# Reading a nanobody interface with the bacterial Killer protein

We begin with a nanobody of 116 residues, which sits against its target, the bacterial Killer protein, using all three CDR loops and a little of its framework.

Target sequence: MIKSFKHKGLKQLFEKGITSGVLAQDAERINDRLQAIDAANEIGELNRQIYKLHPLKGDREGYWSITVRANWRITFQFINGDAYILNYEDYH

Starting binder: QLQLVESGGGLVQAGGSMRLSCAASGSVSDYMDGWHRQAPGKQRELVAAILDSFAWYDDSVKGRFTISRDNTKNTVYLQMNSLKVEDTAVYYCARFVINYPSFAYWGQGTQVTVSS

Co-folded model of the target and the binder:
Amino acid sequence: MIKSFKHKGLKQLFEKGITSGVLAQDAERINDRLQAIDAANEIGELNRQIYKLHPLKGDREGYWSITVRANWRITFQFINGDAYILNYEDYH
Amino acid sequence: QLQLVESGGGLVQAGGSMRLSCAASGSVSDYMDGWHRQAPGKQRELVAAILDSFAWYDDSVKGRFTISRDNTKNTVYLQMNSLKVEDTAVYYCARFVINYPSFAYWGQGTQVTVSS
């Protein structure tokens, strides 16, 4: 289950269906990924080819990333079936 | 609190195989294990990670290396097959404790040398 957000737009979309905090063209893709994260019991359930699931490195070790579009990704910690600190970031 | 000890490194011919072990003494909750390597003059790089039953691999080792964990022995392994000279490095295991802020315990490193 998703337990916390860093990104307010993701939180509003997930909890209330409010799309104003994300690009309208991405809202469906973002919401589909949020639902997949919420439903996952193990991190491997998010290992879908279009998600490009991978661990982050350096000062972000312990976080995971899935791709939404181009360089944009959702990042999060995943602990015992729960996801924390969801963020939406441009990946450089 | 937690000590990691690598073993299994050494000299191996290109095309050969080697298995690294990382035994942990002590315990922490909510962690991810990984193998990193550092070649001479290069930065340390993550080559494989495991969380629960899911394993991730860097593209340079995918299909050749396998990370696994035996929770009853508190030990993580790296099976390295089809070794290449460019795999020559010091290999480190790390147990990354997932908390806020994050940190890792590191092993001492074990040298792997692949000769042509």
């Amino acid at each position: 289950m998703i337990k916390s957000f860093k990104h307010k737009g993701l939180k509003q979309l997930f909890e209330k269906g409010i799309t104003s905090g994300v690009l309208a063209q991405d809202a469906e893709r973002i919401n589909d990924r949020l639902q997949a994260i919420d439903a996952a019991n193990e991190i491997g359930e998010l290992n879908r080819q279009i998600y490009k699931l991978h661990p982050l490195k350096g000062d972000r070790e312990g976080y995971w990333s899935i791709t939404v579009r181009a360089n944009w990704r959702i990042t999060f910690q995943f602990i015992n079936g729960d996801a924390y600190i969801l963020n939406y970031e441009d990946y450089h | 609190q937690l000590q990691l000890v690598e073993s299994g490194g050494g000299l191996v011919q290109a095309g050969g195989s080697m298995r690294l072990s990382c035994a942990a003494s002590g315990s922490v909750s909510d962690y991810m294990d990984g193998w990193h390597r550092q070649a001479p003059g290069k930065q340390r790089e993550l080559v494989a990670a495991i969380l629960d039953s899911f394993a991730w691999y860097d593209d340079s080792v995918k299909g050749r290396f396998t990370i696994s964990r035996d929770n009853t022995k508190n030990t993580v392994y790296l099976q390295m097959n089809s070794l290449k000279v460019e795999d020559t490095a010091v290999y480190y295991c790390a147990r990354f404790v997932i908390n806020y802020p994050s940190f890792a315990y590191w092993g001492q490193g074990t040298q792997v040398t692949v000769s042509s």

Every structure and outcome here is a computed prediction, and none has been tested by experiment. Residues are numbered sequentially along each chain, not by an antibody scheme.

In CDR2, binder Phe54 lies among target Ile43, Gly44, Asn47, Leu53 and Trp64, while binder Trp56 rests on target His54 and Pro55. CDR1 reaches target Trp64, Ile79 and Asn80, and CDR3 meets target Glu61, Ile79 and Ile85. From the framework, binder His36 hydrogen-bonds to that same Glu61. We compare each design with the best one so far, which we call the template.

## 1. Positions 56 and 96

Introduced into this binder, Trp56 to Phe and Phe96 to Ser are a large predicted setback for binding. In the template, Trp56 covers target His54 and Pro55, and Phe96 leans on target Glu61. The variant has no reliable pose. Both changes remove aromatic surface, a plausible cause, though we cannot separate their effects.

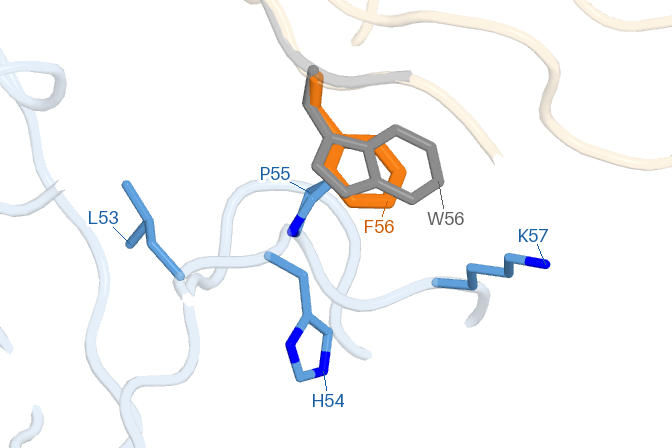
Trp56 to Phe, with the old side chain in gray, the new one in orange, and target Leu53, His54, Pro55 and Lys57 in blue. These views use one predicted model apiece and draw its polar contacts as dashes; a bond that most other predictions lack is treated as absent in the text.

## 2. Positions 54 and 99

Now take Phe54 to Asn with Asn99 to His: predicted binding goes down sharply. The template's Phe54 is surrounded by target residues including Ile43, Leu53 and Trp64, whereas its Asn99 only grazes target Gln77. The new complex cannot be placed with confidence, but a small polar amide seems a poor substitute for a ring in such greasy surroundings.

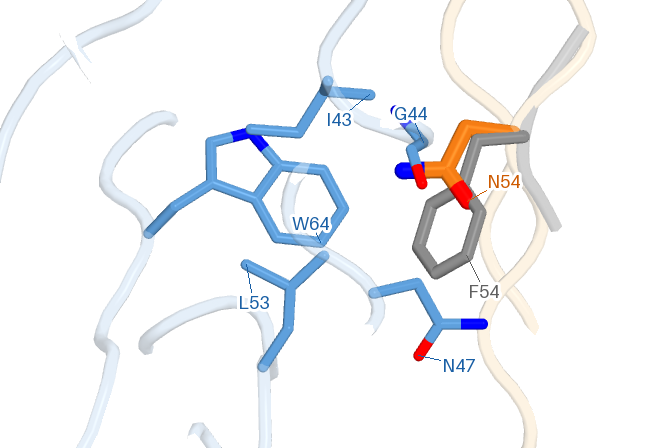
Phe54 to Asn, laid onto the template's pose among target Ile43, Gly44, Asn47, Leu53 and Trp64.

## 3. Positions 30, 32 and 56

The binder carrying Asp30 to Leu, Met32 to Ala and Trp56 to Ile is predicted to underperform the template by a wide margin. Beforehand, Asp30 touches target Ile79 and hydrogen-bonds to target Asn80, and Met32 lies against target Trp64. Afterwards, the pose is uncertain. Leucine's side chain cannot make that bond, and the other replacements are smaller, so several losses may add up.

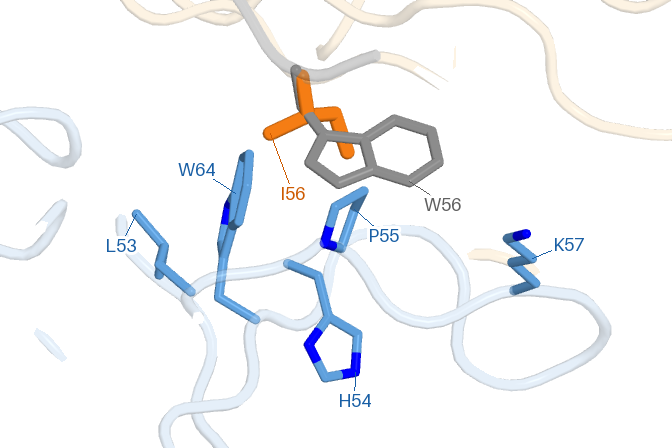
Trp56 to Ile, laid onto the template's pose near target His54, Pro55 and Trp64.

## 4. Positions 52 and 99

With Asp52 to Leu and Asn99 to Gly, the binder's modelled hold on the target loosens. The original residues merely brush target Ile43 and Gln77, respectively, and the variant finds no dependable pose, so contacts do not explain the loss. Perhaps these positions help to shape their loops. The starting design remains our template.

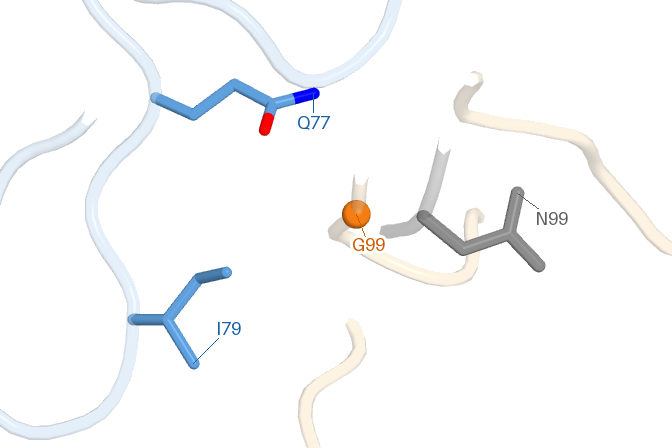
Asn99 to Gly beside target Gln77 and Ile79.

## 5. Positions 98 and 100

For Ile98 to Leu and Tyr100 to Ile, computed affinity improves on the template. Leu98 keeps the contact with target Ile79 and adds target Gly62. Ile100 stays on target Ile85 and also reaches target Tyr84. These aliphatic shapes appear to fit this largely hydrophobic patch better, although either change could supply the gain. We carry both forward.

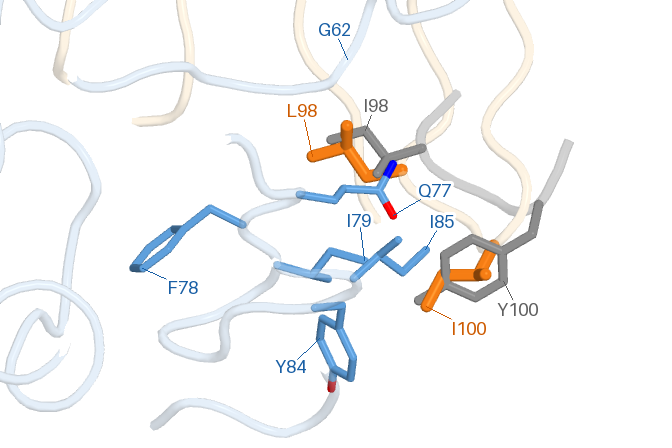
Ile98 to Leu and Tyr100 to Ile, with target Gly62, Ile79, Tyr84 and Ile85.

## 6. Positions 53 and 56

Put into the new template, Ser53 to Lys and Trp56 to His are a severe setback for predicted binding. Here Ser53 sits lightly against target Glu42, and Trp56 contacts target His54, Pro55 and Trp64. You might expect lysine to pair with the glutamate, but no trustworthy pose emerges to support that. Histidine's smaller, more polar ring may also cover too little of the surface.

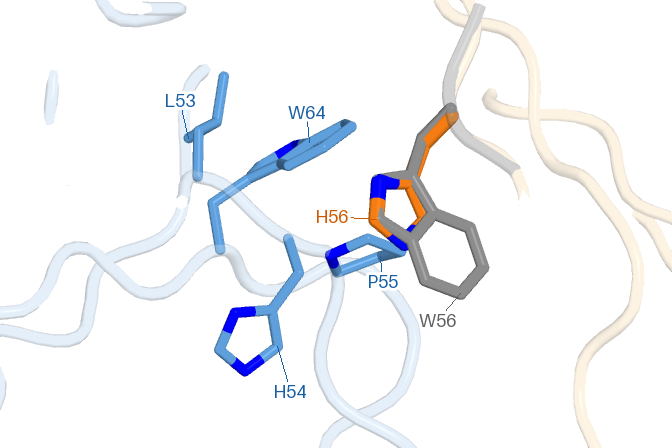
Trp56 to His, laid onto the template's pose near target Leu53, His54, Pro55 and Trp64.

## 7. Positions 54, 98 and 99

Consider Phe54 to Tyr, Leu98 to Phe and Asn99 to Gln: expected binding drops steeply. Tyr54 and Phe98 touch the same target residues as their predecessors. The visible difference is at binder position 99, where asparagine makes a backbone hydrogen bond to target Gln77 and glutamine has no lasting contact. Bulkier side chains may shift CDR3 enough to break that bond.

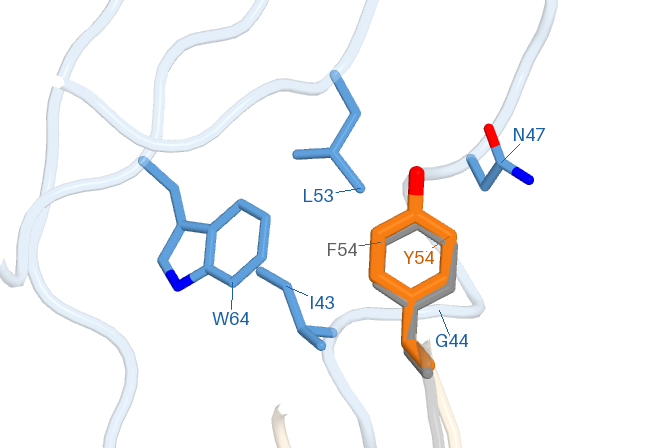
Phe54 to Tyr among target Ile43, Gly44, Asn47, Leu53 and Trp64.

## 8. Positions 30 and 51

With Asp30 to Thr and Leu51 to Phe, the predicted hold loosens greatly. In the template, Asp30 hydrogen-bonds to target Asn80, and Leu51 nestles against target Ile43 and Trp64. The variant's placement is unresolved. Threonine may miss the bond, or phenylalanine may crowd a space that suits leucine.

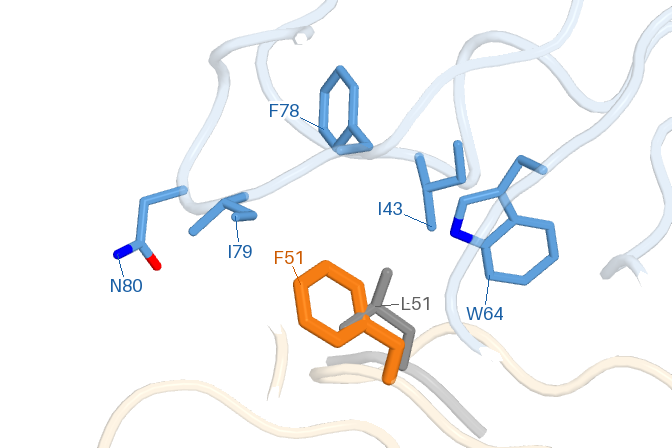
Leu51 to Phe near target Ile43, Trp64 and Phe78.

## 9. Positions 49, 100 and 102

The binder carrying Ala49 to Thr, Ile100 to Val and Ser102 to Ile outperforms the template in modelled binding. Thr49 settles onto target Pro55, which alanine hardly reaches. Ile102 trades serine's hydrogen bond to the backbone of target Glu61 for packing against target Gly62, Tyr63 and Gln77.

There are costs: Val100 keeps target Ile85 but loses Tyr84, and binder Leu98 leaves target Gly62. The added packing seems to outweigh them, and all three changes enter the template.

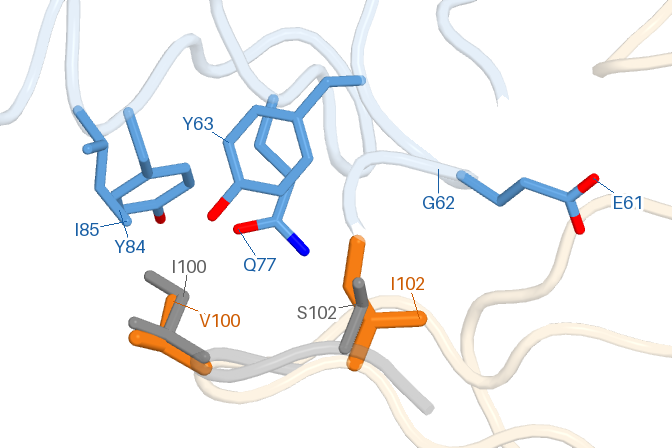
Ser102 to Ile and Ile100 to Val, with target Glu61, Gly62, Tyr63, Gln77, Tyr84 and Ile85.

## 10. Positions 56, 99 and 100

For Trp56 to Tyr, Asn99 to Ser and Val100 to Pro, computed affinity declines. Tyr56 still lies on target His54 and Pro55. Ser99, however, loses the backbone bond to target Gln77 and only skims target Ile79, while Pro100 lets go of target Ile85.

Further away, binder Met32 leaves target Gly62, binder His36 loses its bond to target Glu61, and binder Leu46 moves from target Pro55 to Lys57. A proline-constrained loop or the smaller ring at 56 might be reseating the binder.

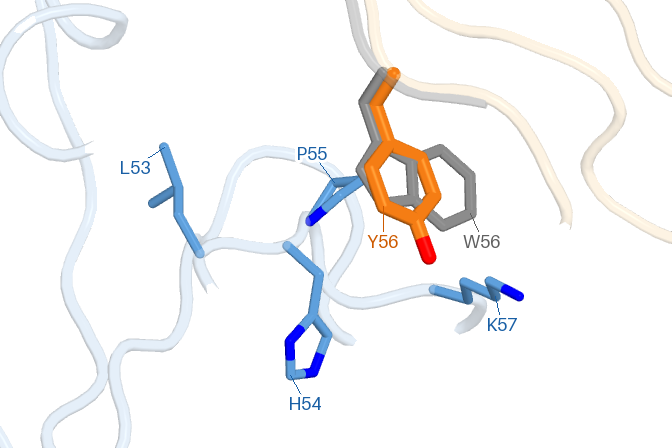
Trp56 to Tyr beside target Leu53, His54, Pro55 and Lys57.

## 11. Positions 49 and 53

Introduced together, Thr49 to Ala and Ser53 to Asp set predicted binding back. Alanine gives up most of the contact with target Pro55. Where Ser53 hydrogen-bonds to target Glu42, aspartate puts one negative charge beside another. Lost packing and repulsion could both contribute.

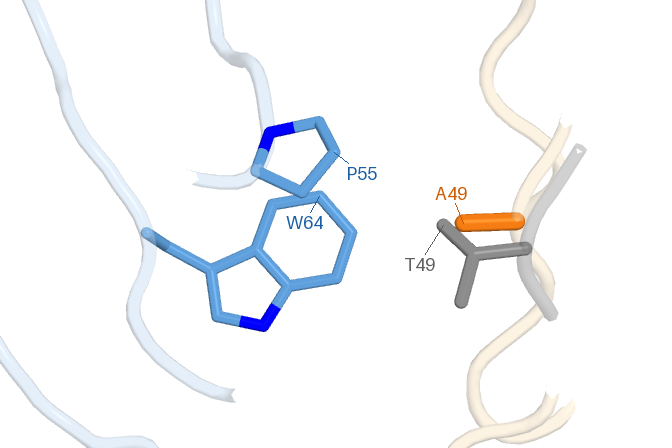
Thr49 to Ala near target Pro55 and Trp64.

## 12. Positions 56 and 98

Now take Trp56 to Arg with Leu98 to Gly: modelled binding falls a long way. The template's Trp56 lies on target His54 and Pro55, and its Leu98 on target Ile79. No convincing pose is found for the variant. Glycine has no side chain to pack, and arginine replaces a broad ring with a positive charge near target Lys57, so both are suspect.

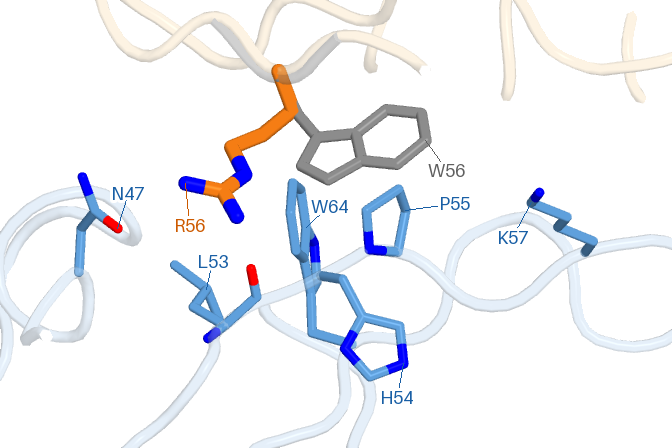
Trp56 to Arg, laid onto the template's pose near target His54, Pro55 and Lys57.

## 13. Positions 54 and 99

The binder carrying Phe54 to Tyr and Asn99 to Ser roughly matches the template in predicted binding. Tyr54 keeps phenylalanine's neighbours, and Ser99 keeps the backbone bond to target Gln77. We leave the template as it is.

Both changes have appeared before. Their tolerance here suggests that the losses in designs 7 and 10 owe more to the accompanying changes, although design 7 has a different template.

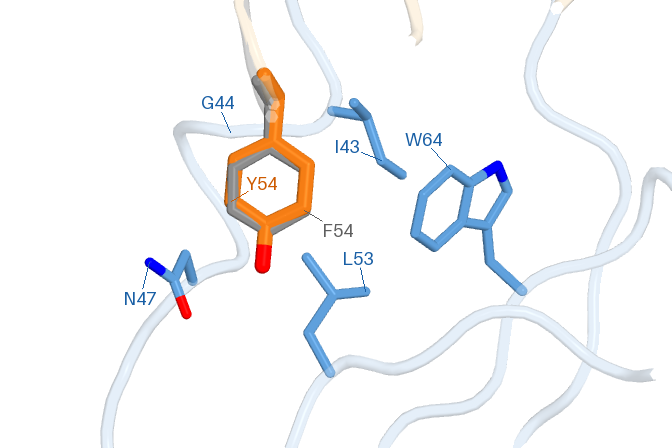
Phe54 to Tyr, with target Ile43, Gly44, Asn47, Leu53 and Trp64.

## 14. Positions 99 and 100

With Asn99 to Thr and Val100 to Ile, the computed hold tightens. Thr99 preserves the backbone bond to target Gln77. Isoleucine, one carbon larger than valine, stays on target Ile85 and regains target Tyr84. That packing is a likely contributor, though branched threonine might also steady the loop. Both changes go forward.

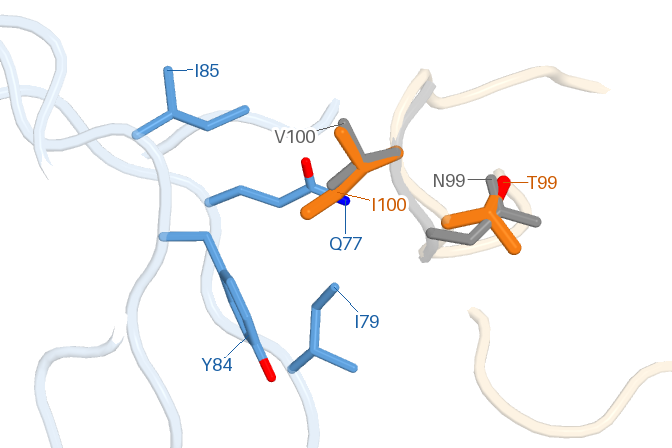
Val100 to Ile and Asn99 to Thr, with target Gln77, Ile79, Tyr84 and Ile85.

## 15. Positions 32, 52 and 100

For Met32 to Thr, Asp52 to Phe and Ile100 to Glu, predicted affinity falls far below the template's. Beforehand, Met32 contacts target Gly62 and Trp64, Asp52 grazes target Glu42 and Ile43, and Ile100 rests on target Tyr84 and Ile85. We have no secure pose afterwards. A charge against that hydrophobic patch is probably costly, but shortening residue 32 or enlarging residue 52 could also hurt.

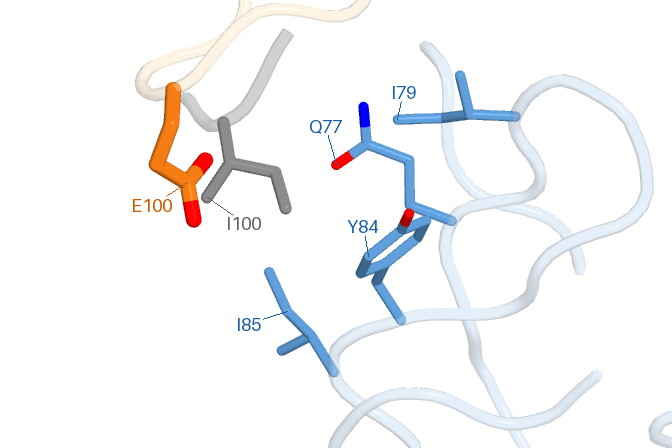
Ile100 to Glu, laid onto the template's pose near target Gln77, Ile79, Tyr84 and Ile85.

## 16. Positions 49 and 58

Introduced into the template, Thr49 to Leu and Asp58 to Glu are about neutral for predicted binding. Leucine meets target Pro55 as threonine does, and glutamate preserves aspartate's salt bridge to target Lys57. Each seems to do the same job as before, and neither is carried forward.

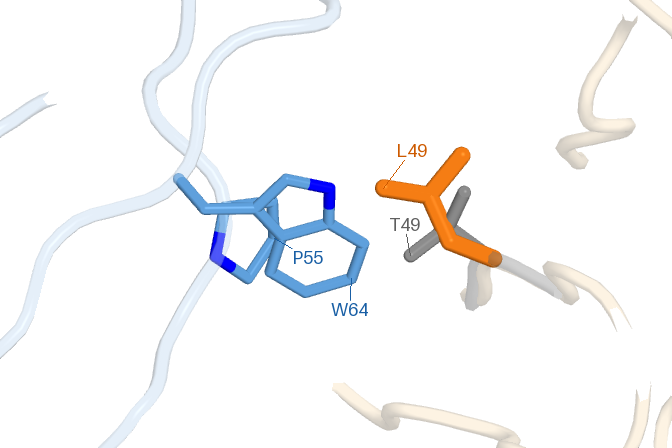
Thr49 to Leu beside target Pro55 and Trp64.

## What this target wants from a binder

The best of the series is design 14, with far better predicted binding than the start. It differs from the start by Ala49 to Thr, Ile98 to Leu, Asn99 to Thr, Tyr100 to Ile and Ser102 to Ile.

Final binder: QLQLVESGGGLVQAGGSMRLSCAASGSVSDYMDGWHRQAPGKQRELVATILDSFAWYDDSVKGRFTISRDNTKNTVYLQMNSLKVEDTAVYYCARFVLTIPIFAYWGQGTQVTVSS

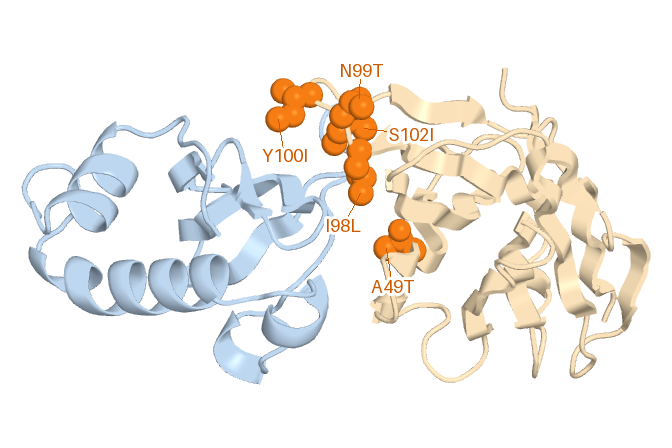
The whole final complex, with the target pale blue, the binder pale orange, and side chains that differ from the start as orange spheres.

Every design combines changes, so preferences at single positions remain inferences. In CDR2, the predictions favor an aromatic ring at binder position 54, phenylalanine or tyrosine, against target Ile43, Leu53 and Trp64, with binder Leu51 alongside. They favor tryptophan at 56, over target His54 and Pro55, and every design that replaces it fares worse. At 49, threonine or leucine supplies enough bulk to reach target Pro55.

In CDR3, they favor aliphatic packing: leucine at 98 on target Ile79, isoleucine at 100 on target Tyr84 and Ile85, and isoleucine at 102 on target Gly62, Tyr63 and Gln77. Position 99 bonds to target Gln77 through its backbone, which threonine, asparagine and serine can all support.

Around these, the best design keeps binder Met32 on target Trp64 and binder Phe96 on target Glu61. It also keeps its polar pairs, binder residue first: Asp30 with Asn80, His36 with Glu61, Ser53 with Glu42, and an acid at 58 with Lys57.

The predictions argue against shrinking the aromatic anchors, putting large rings at 51 or 98, placing a negative charge at 53 or 100, and introducing glycine or proline into the stretch from 98 to 100.